# Substitutions in a minibinder against phosphopantetheine adenylyltransferase

The binder covers an exposed strand of phosphopantetheine adenylyltransferase from Liquorilactobacillus hordei, along with the helices on either side. This surface mixes hydrophobic patches with charged side chains.

Target sequence: MKAVFPGSFDPITCGHLDLIKRASLIFDEIVVLVMTNTNKSGLFSNVERVALIENEVRNIENVAVESRENVLTVQAAKDLQAQVILRGLRSSRDFLYETDIAAINKKLSPGLETLFIPTDKDYGHISSSLIKEVAKFGGNLDGLVPLNVEAALKDKLI

Starting binder, 63 residues: MRRRYAEYRVEPFADGPTPVITLSDRPYDPAERDADGNPVLDRDYILVAPGSDPARIRLRAPR

The two are predicted to dock like this:
């Protein structure tokens, strides 16, 4: 069974990487899918986000990294021949939000299933937005992002 | 390679009954609650979104 794991990944965090590694053990294939919008202002470009993710997952045989811009998640899942959208949950609040999105996605593509994978409690408060704020003020990023992501954040934010 | 259809249970979670697939030998404990009174989100659970069909889910089980 092939799943897509969509997100902005601006940048990928240790929470994301934990979810990808756990999902790789239970699906036949995982596509980490960088989703962007031309109206967004992100820290990293699509190419940079893909490269940062690929560096962390290149040794995982059944994980691929792709990007899509200005398309619906369900359309990208169809193009990639995936049967499942995989979403992370950090809390009960995430569940309510993700359930609403999953209902819309099911209406748009009835053949597509949505699964939620809980974030490990050690990563439950990590977000790309928080990571960028910590980096901006020179905070310690140990255990929040992979080492290459930490280096890339420092290069962007000097 | 062995594909295993994981057993699921329908549990109260947030907005109502939710299929839960357990990935470990530790059974799902519906009595565990967080500080807000919600079911604990264990890393070894997979939740099936409302409207999705748990009978269509086929996950790998490593030997």
């Amino acid at each position: 069974m092939k799943a897509v794991f969509p997100g902005s990944f601006d940048p990928i965090t240790c929470g994301h990487l934990d979810l990808i590694k756990r999902a790789s053990l239970i699906f036949d294939e995982i596509v980490v899918l960088v989703m962007t919008n031309t109206n967004k202002s992100g820290l990293f470009s699509n190419v940079e986000r893909v490269a940062l993710i690929e560096n962390e997952v290149r040794n995982i045989e059944n994980v691929a990294v792709e990007s899509r811009e200005n398309v619906l998640t369900v359309q990208a899942a169809k193009d990639l021949q995936a049967q499942v959208i995989l979403r992370g949950l950090r809390s009960s609040r995430d569940f309510l939000y993700e359930t609403d999105i999953a209902a819309i996605n099911k209406k748009l593509s009835p053949g597509l299933e949505t699964l939620f994978i809980p974030t490990d409690k050690d990563y439950g408060h990590i977000s790309s937005s928080l990571i960028k704020e910590v980096a901006k003020f020179g905070g310690n990023l140990d255990g929040l992002v992979p080492l290459n992501v930490e280096a890339a954040l420092k290069d962007k934010l000097i | 390679m062995r594909r295993r259809y994981a057993e699921y249970r329908v549990e109260p979670f947030a907005d109502g009954p939710t299929p839960v697939i357990t990935l470990s030998d530790r059974p799902y404990d519906p009595a565990e609650r967080d500080a807000d009174g919600n079911p604990v989100l264990d890393r070894d659970y997979i939740l099936v979104a409302p409207g999705s069909d748990p009978a269509r889910i086929r996950l790998r089980a490593p030997r």

All structures and effects described here come from computation, and none has been measured in an experiment. Each trial alters the working design, the best so far, and is compared with it. Target residues are always marked as such; all others belong to the binder.

## Trial 1

Q: Loop residues D42 and D44 only graze target P118 and R22, respectively. What do D42E and D44E do together?

A: The predicted effect is negative. E44 forms a salt bridge with target R22 and packs against target I26, while E42 makes no steady contact. However, R43 loses its bonds to target D18 and R22, which may outweigh the new bridge.

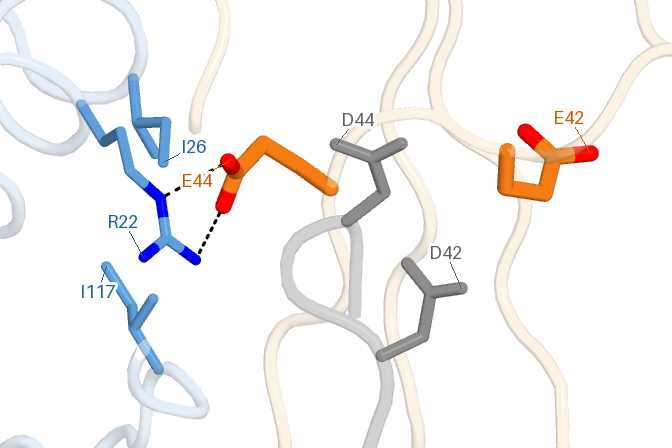
D44E and D42E near target R22, I26 and I117, with old side chains gray, new ones orange and target residues blue. In every panel, a dashed line is a polar contact in that particular model; the description keeps to bonds found in a majority of the models.

## Trial 2

Q: I57, in a loop, rests against target E113 and L115. How does the smaller I57V fare?

A: It brings a predicted gain and enters the working design. V57 keeps only the hydrophobic contact with target L115. Valine may fit more comfortably, though the contacts alone do not explain the improvement.

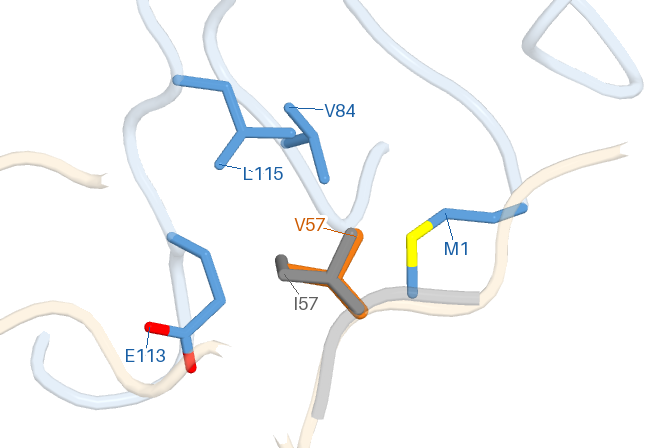
I57V with target M1, V84, E113 and L115.

## Trial 3

Q: Neither P19, in the first strand, nor D25, in a loop, steadily touches the target. What follows from P19S with D25G?

A: The pair is predicted to stabilize the complex, and both are carried forward. The new residues also stay off the target, but F13 now packs against target F95, Y45 meets target P118, and N38 hydrogen-bonds to target S92. Added backbone freedom may let the binder settle, although neither substitution can be credited alone.

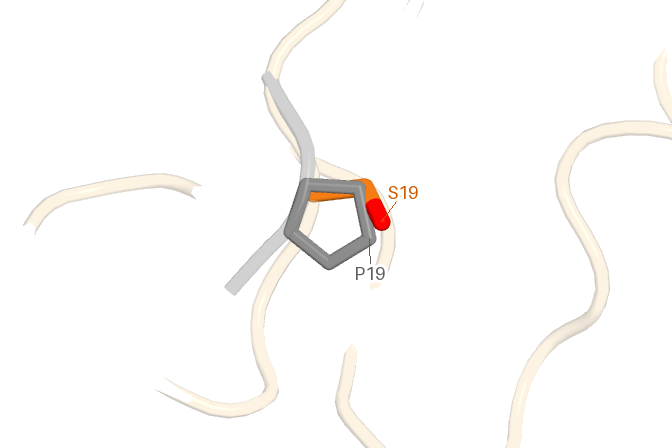
P19S, with no target residue near enough to show.

## Trial 4

Q: R3 brushes target D28. R60 lies against target I26, F27 and D28, with a backbone hydrogen bond to the first. What happens with R3N and R60Q?

A: The result is a predicted loss. N3 has no steady contact, while Q60 keeps the backbone bond and hydrogen-bonds to target D28. Removing two positive charges near that aspartate may be costly, even though R4 now forms a salt bridge with it.

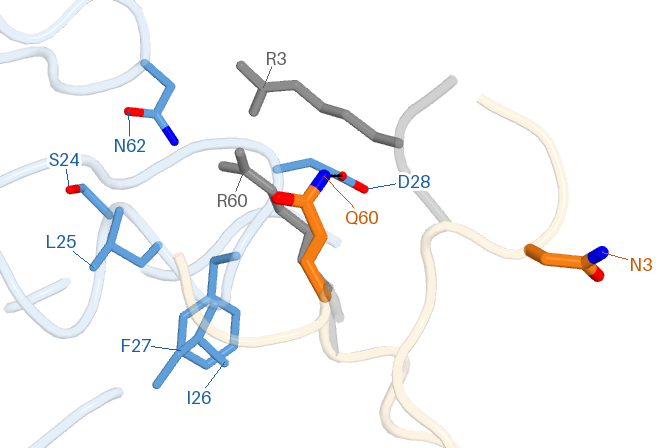
R60Q and R3N with target S24 through D28 and N62.

## Trial 5

Q: A49, just past the second strand, packs against target T114 and F116 and shares a backbone hydrogen bond with the former. What is the effect of A49L?

A: It is predicted to destabilize the complex severely. Leucine reaches target T99 and A102, but the backbone bond disappears, as does the contact of P50 with target T99. The larger side chain probably pushes the two backbones apart.

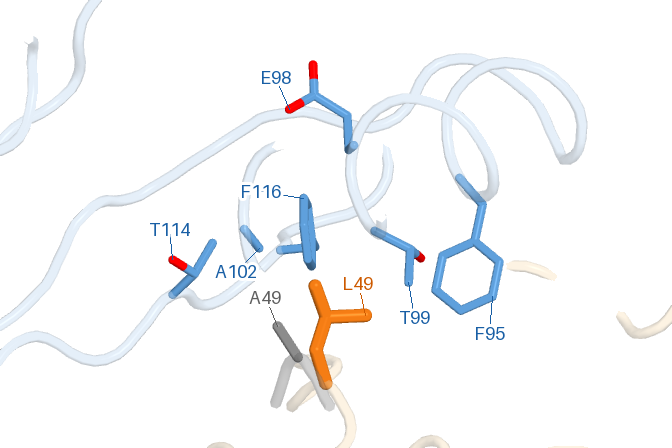
A49L among target F95, E98, T99, A102, T114 and F116.

## Trial 6

Q: Loop residue L59 sits against target F27. What does L59E change?

A: A large predicted loss follows. E59 makes no steady contact, R60 loses its backbone bond to target I26, and Y5 leaves target D28. A charged carboxylate is a poor partner for an aromatic ring, so this region likely loses a hydrophobic anchor.

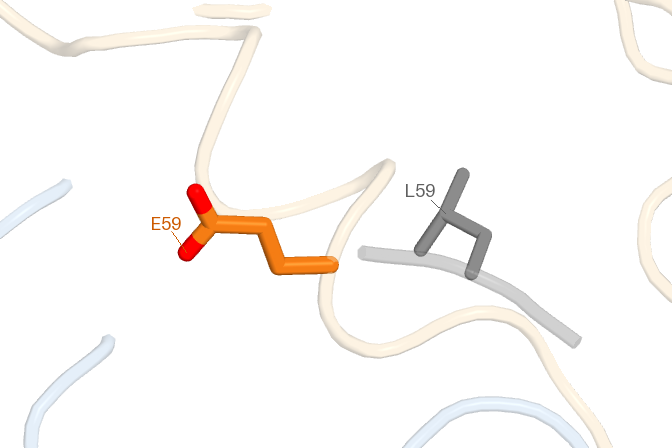
L59E, with the old binder laid onto the new pose and no target residue within drawing range.

## Trial 7

Q: R58, in the same loop, makes only glancing contact with target M1. How does R58L compare?

A: The prediction is essentially unchanged, so R58 stays. Leucine does pack against target M1, but a contact at the end of the target chain apparently adds little.

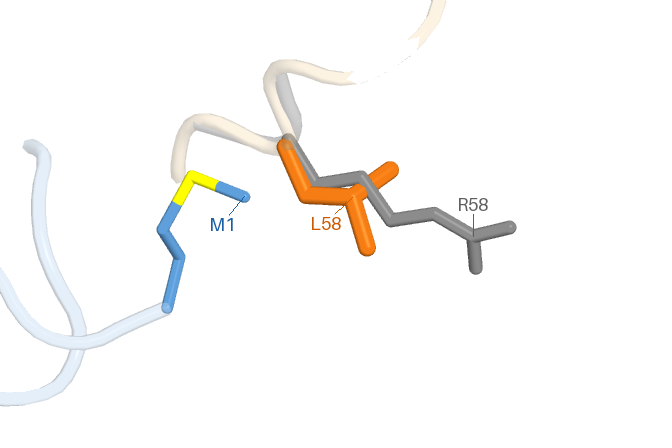
R58L beside target M1.

## Trial 8

Q: R60 bonds through its backbone to target I26 and packs along target I26 through D28. What does R60H do?

A: The predicted effect is neutral, and the working design stands. Histidine preserves these contacts and adds a hydrogen bond to target D28, suggesting that arginine itself is not required here.

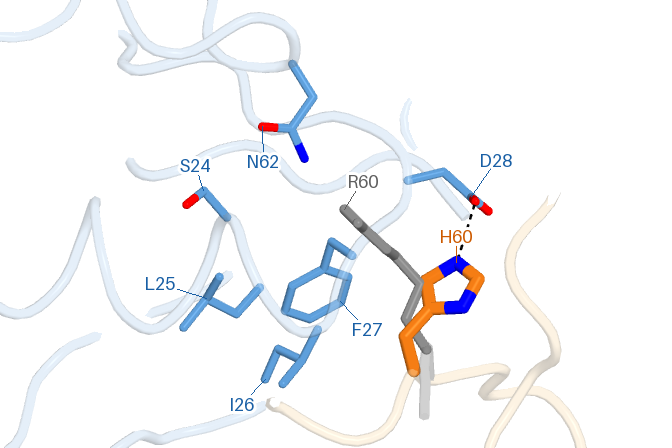
R60H with target S24 through D28 and N62.

## Trial 9

Q: L47, in the second strand, packs against target F95 and F116 and pairs with the latter's backbone. What comes of L47F?

A: There is no clear predicted change, and it is not adopted. The ring keeps these interactions and reaches target L89 and P118. Meanwhile, Y45 leaves target P118 and N38 loses its hydrogen bond, so the changes may cancel.

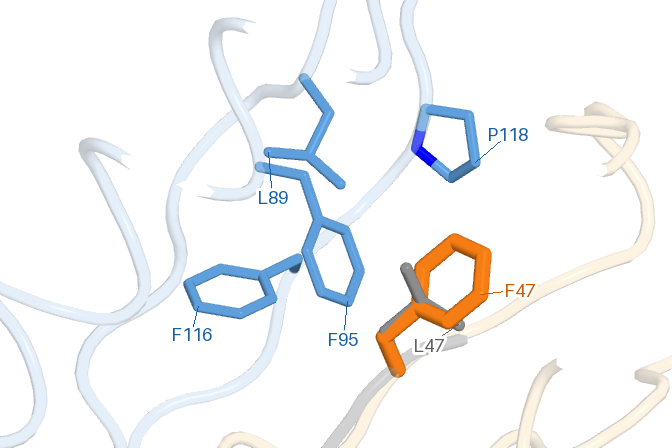
L47F with target L89, F95, F116 and P118.

## Trial 10

Q: D42 grazes target P118. R43 forms salt bridges with target D18 and D120, and its backbone hydrogen-bonds to target R22. How do D42P and R43P fare together?

A: They are predicted to destabilize the complex. P42 still only grazes the target, and P43 keeps the backbone bond but cannot form salt bridges. Lost charge pairing is a plausible cause, as is stiffening of the loop.

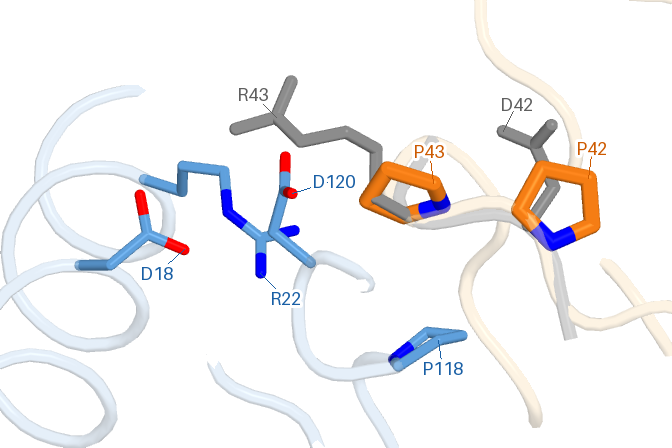
R43P and D42P with target D18, R22, P118 and D120.

## Trial 11

Q: Loop residue F13 leans on target F95. What is the outcome of F13M?

A: The predicted effect is negative. Methionine finds no steady contact with the target. Although also hydrophobic, its flexible chain probably substitutes poorly for a flat ring against another aromatic ring.

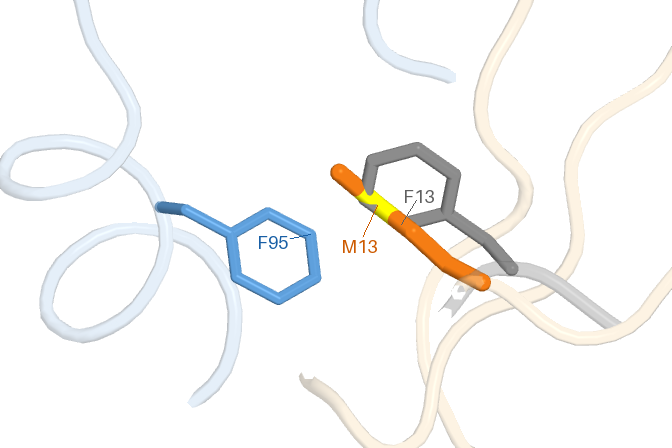
F13M near target F95.

## Trial 12

Q: Loop residue L41 touches target S91 and P118, and L47 touches target F95 and F116. What happens with L41F and L47F combined?

A: The prediction stays about level, so both leucines remain. F41 adds contacts with target L89, S92 and F95, while F47 trades target F95 for target L89 and P118. N38 and Y45 lose their contacts, so the rings seem to redistribute packing without improving it.

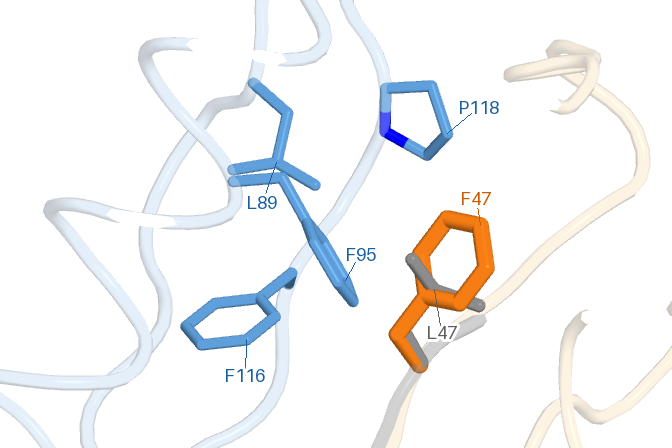
L47F, one of the two substitutions, with target L89, F95, F116 and P118.

## Trial 13

Q: L41 lies against target S91 and P118. What does its isomer do in L41I?

A: This gives a predicted loss. I41 touches only target P118, and N38 and Y45 again lose their contacts. Isoleucine branches closer to the backbone than leucine or phenylalanine and may fill this space less well.

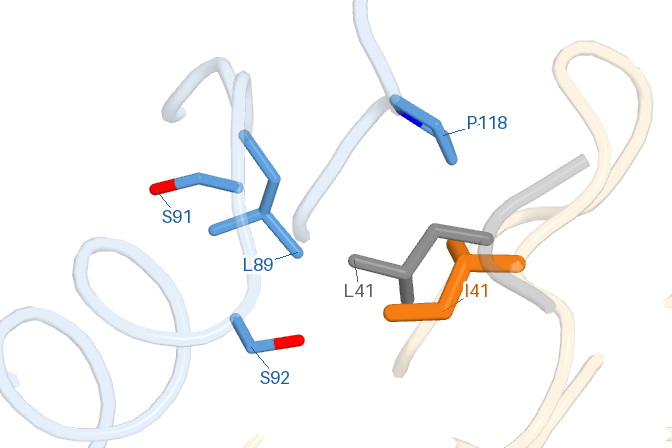
L41I with target L89, S91, S92 and P118.

## Trial 14

Q: V48, in the second strand, packs against target L115. How does V48S fare?

A: The predicted effect is strongly negative. Serine only skims target T114 and L115, and L23 loses contact with target I26. A small polar side chain likely leaves this hydrophobic patch underfilled and supports the strand less well.

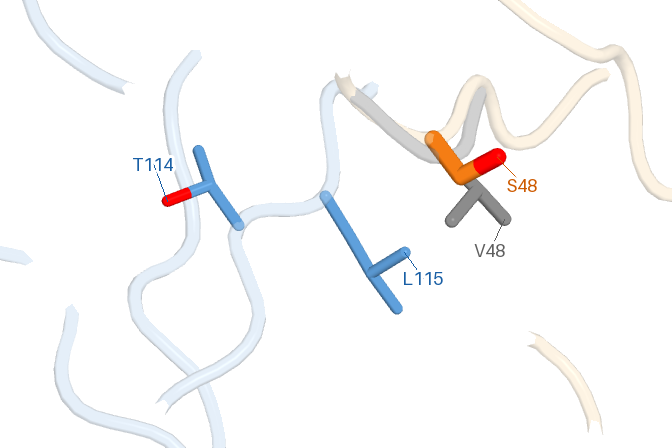
V48S beside target T114 and L115.

## Trial 15

Q: What happens when the same valine, resting on target L115, undergoes V48I?

A: The substitution is predicted to stabilize the complex and joins the working design. I48 keeps that contact, I46 gains one with target I117, and P62 meets target I26, although R60 leaves target F27. The extra carbon probably fills the space better while preserving the branching that suits a strand.

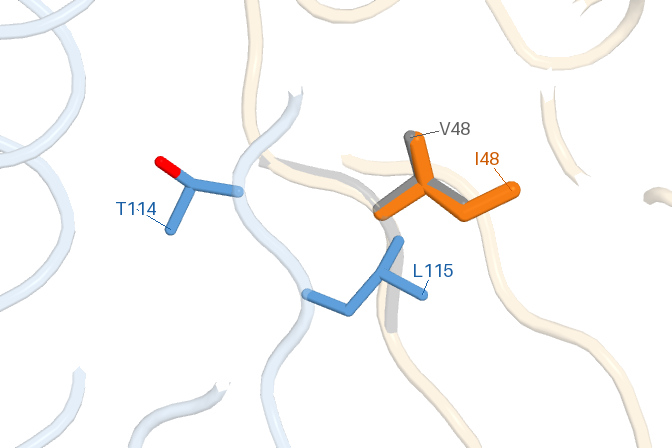
V48I beside target T114 and L115.

## Trial 16

Q: Loop residue A14 has no steady target contact in the working design. What does A14P do?

A: The predicted loss is large. Proline makes no steady contact either, yet Y5 leaves target D28 and P62 leaves target I26. The effect appears indirect, perhaps because proline restricts the loop's shape.

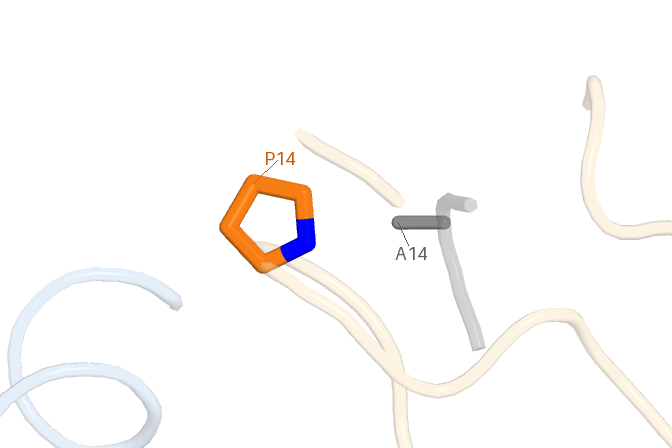
A14P, with the old binder laid onto the new pose and no target residue close enough to show.

## Trial 17

Q: Y45, in the second strand, packs against target P118. What follows when Y45F removes its hydroxyl?

A: The complex is predicted to be greatly destabilized. The ring still touches target P118, though I46 leaves target I117 and P62 leaves target I26. The hydroxyl had no hydrogen bond to the target, so the contacts do not readily explain a loss this large.

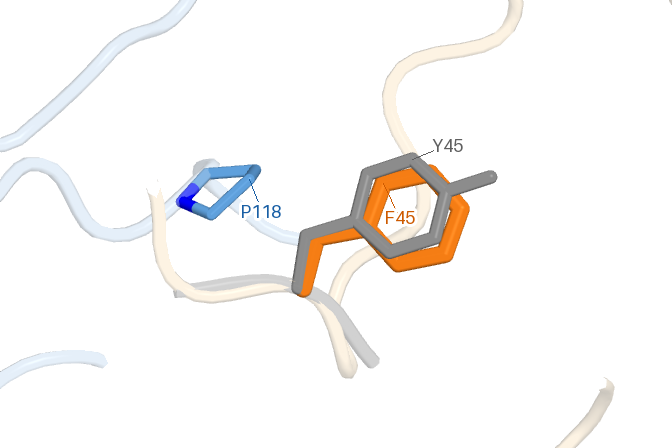
Y45F beside target P118.

## Trial 18

Q: R63, at the binder's C-terminus, lightly touches target L25. How does R63K compare?

A: Its predicted effect is negative. Lysine keeps the charge but has no steady contact, and neighboring P62 loses target I26. Arginine may help position the tail, though the evidence is thin.

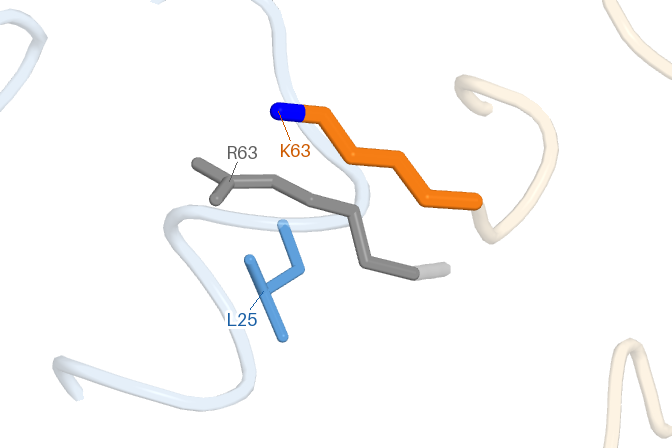
R63K near target L25.

## Trial 19

Q: Neither A14 nor T22, in the first strand, steadily touches the target. What do A14P and T22N do together?

A: They produce a predicted loss, milder than that of A14P alone. Neither new residue makes a steady contact, but Y5 and P62 keep theirs this time. T22N may partly offset the proline through the binder's own fold.

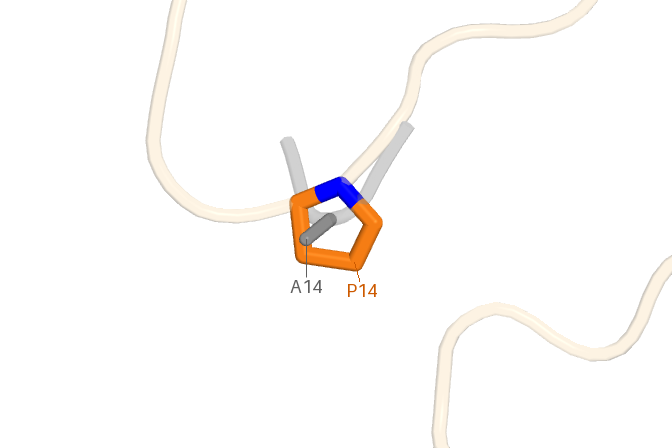
A14P, one of the two substitutions, with no target residue near enough to draw.

## The resulting design

The best design carries P19S, D25G, V48I and I57V. It shows a large predicted gain over the start, and its interface is modelled with confidence.

Final sequence: MRRRYAEYRVEPFADGPTSVITLSGRPYDPAERDADGNPVLDRDYILIAPGSDPARVRLRAPR

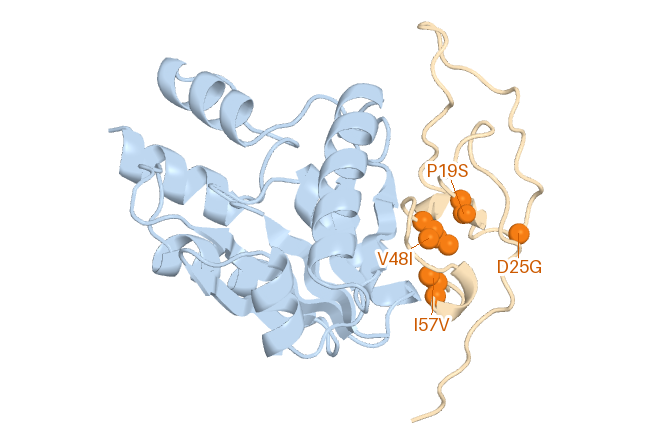
The final complex, with the target pale blue, the binder pale orange and side chains that differ from the start as orange spheres.

## What this target wants from a binder

The predictions favor a binder that pairs with the target's exposed strand, using the backbones of L47 and A49 to bond with target F116 and T114. Position 49 does better small, while position 48 prefers a branched hydrophobic side chain against target L115, with isoleucine ahead of valine. Nearby, valine is favored over isoleucine at 57.

On the flanks, the predictions favor an aromatic ring at 13 for target F95, leucine at 59 for target F27, and tyrosine at 45 over target P118. Positions 41 and 47 accept leucine or phenylalanine. R43 suits target D18 and D120, although it is only tested alongside another substitution, and position 60 tolerates arginine or histidine beside target D28.

The computed outcomes argue against polar replacements at 48 and 59, bulk at 49, isoleucine at 41, lysine at 63, and proline at 14 or at 42 and 43 together. Extra contacts alone do not ensure a predicted gain, and residues away from the interface can still affect how the binder sits.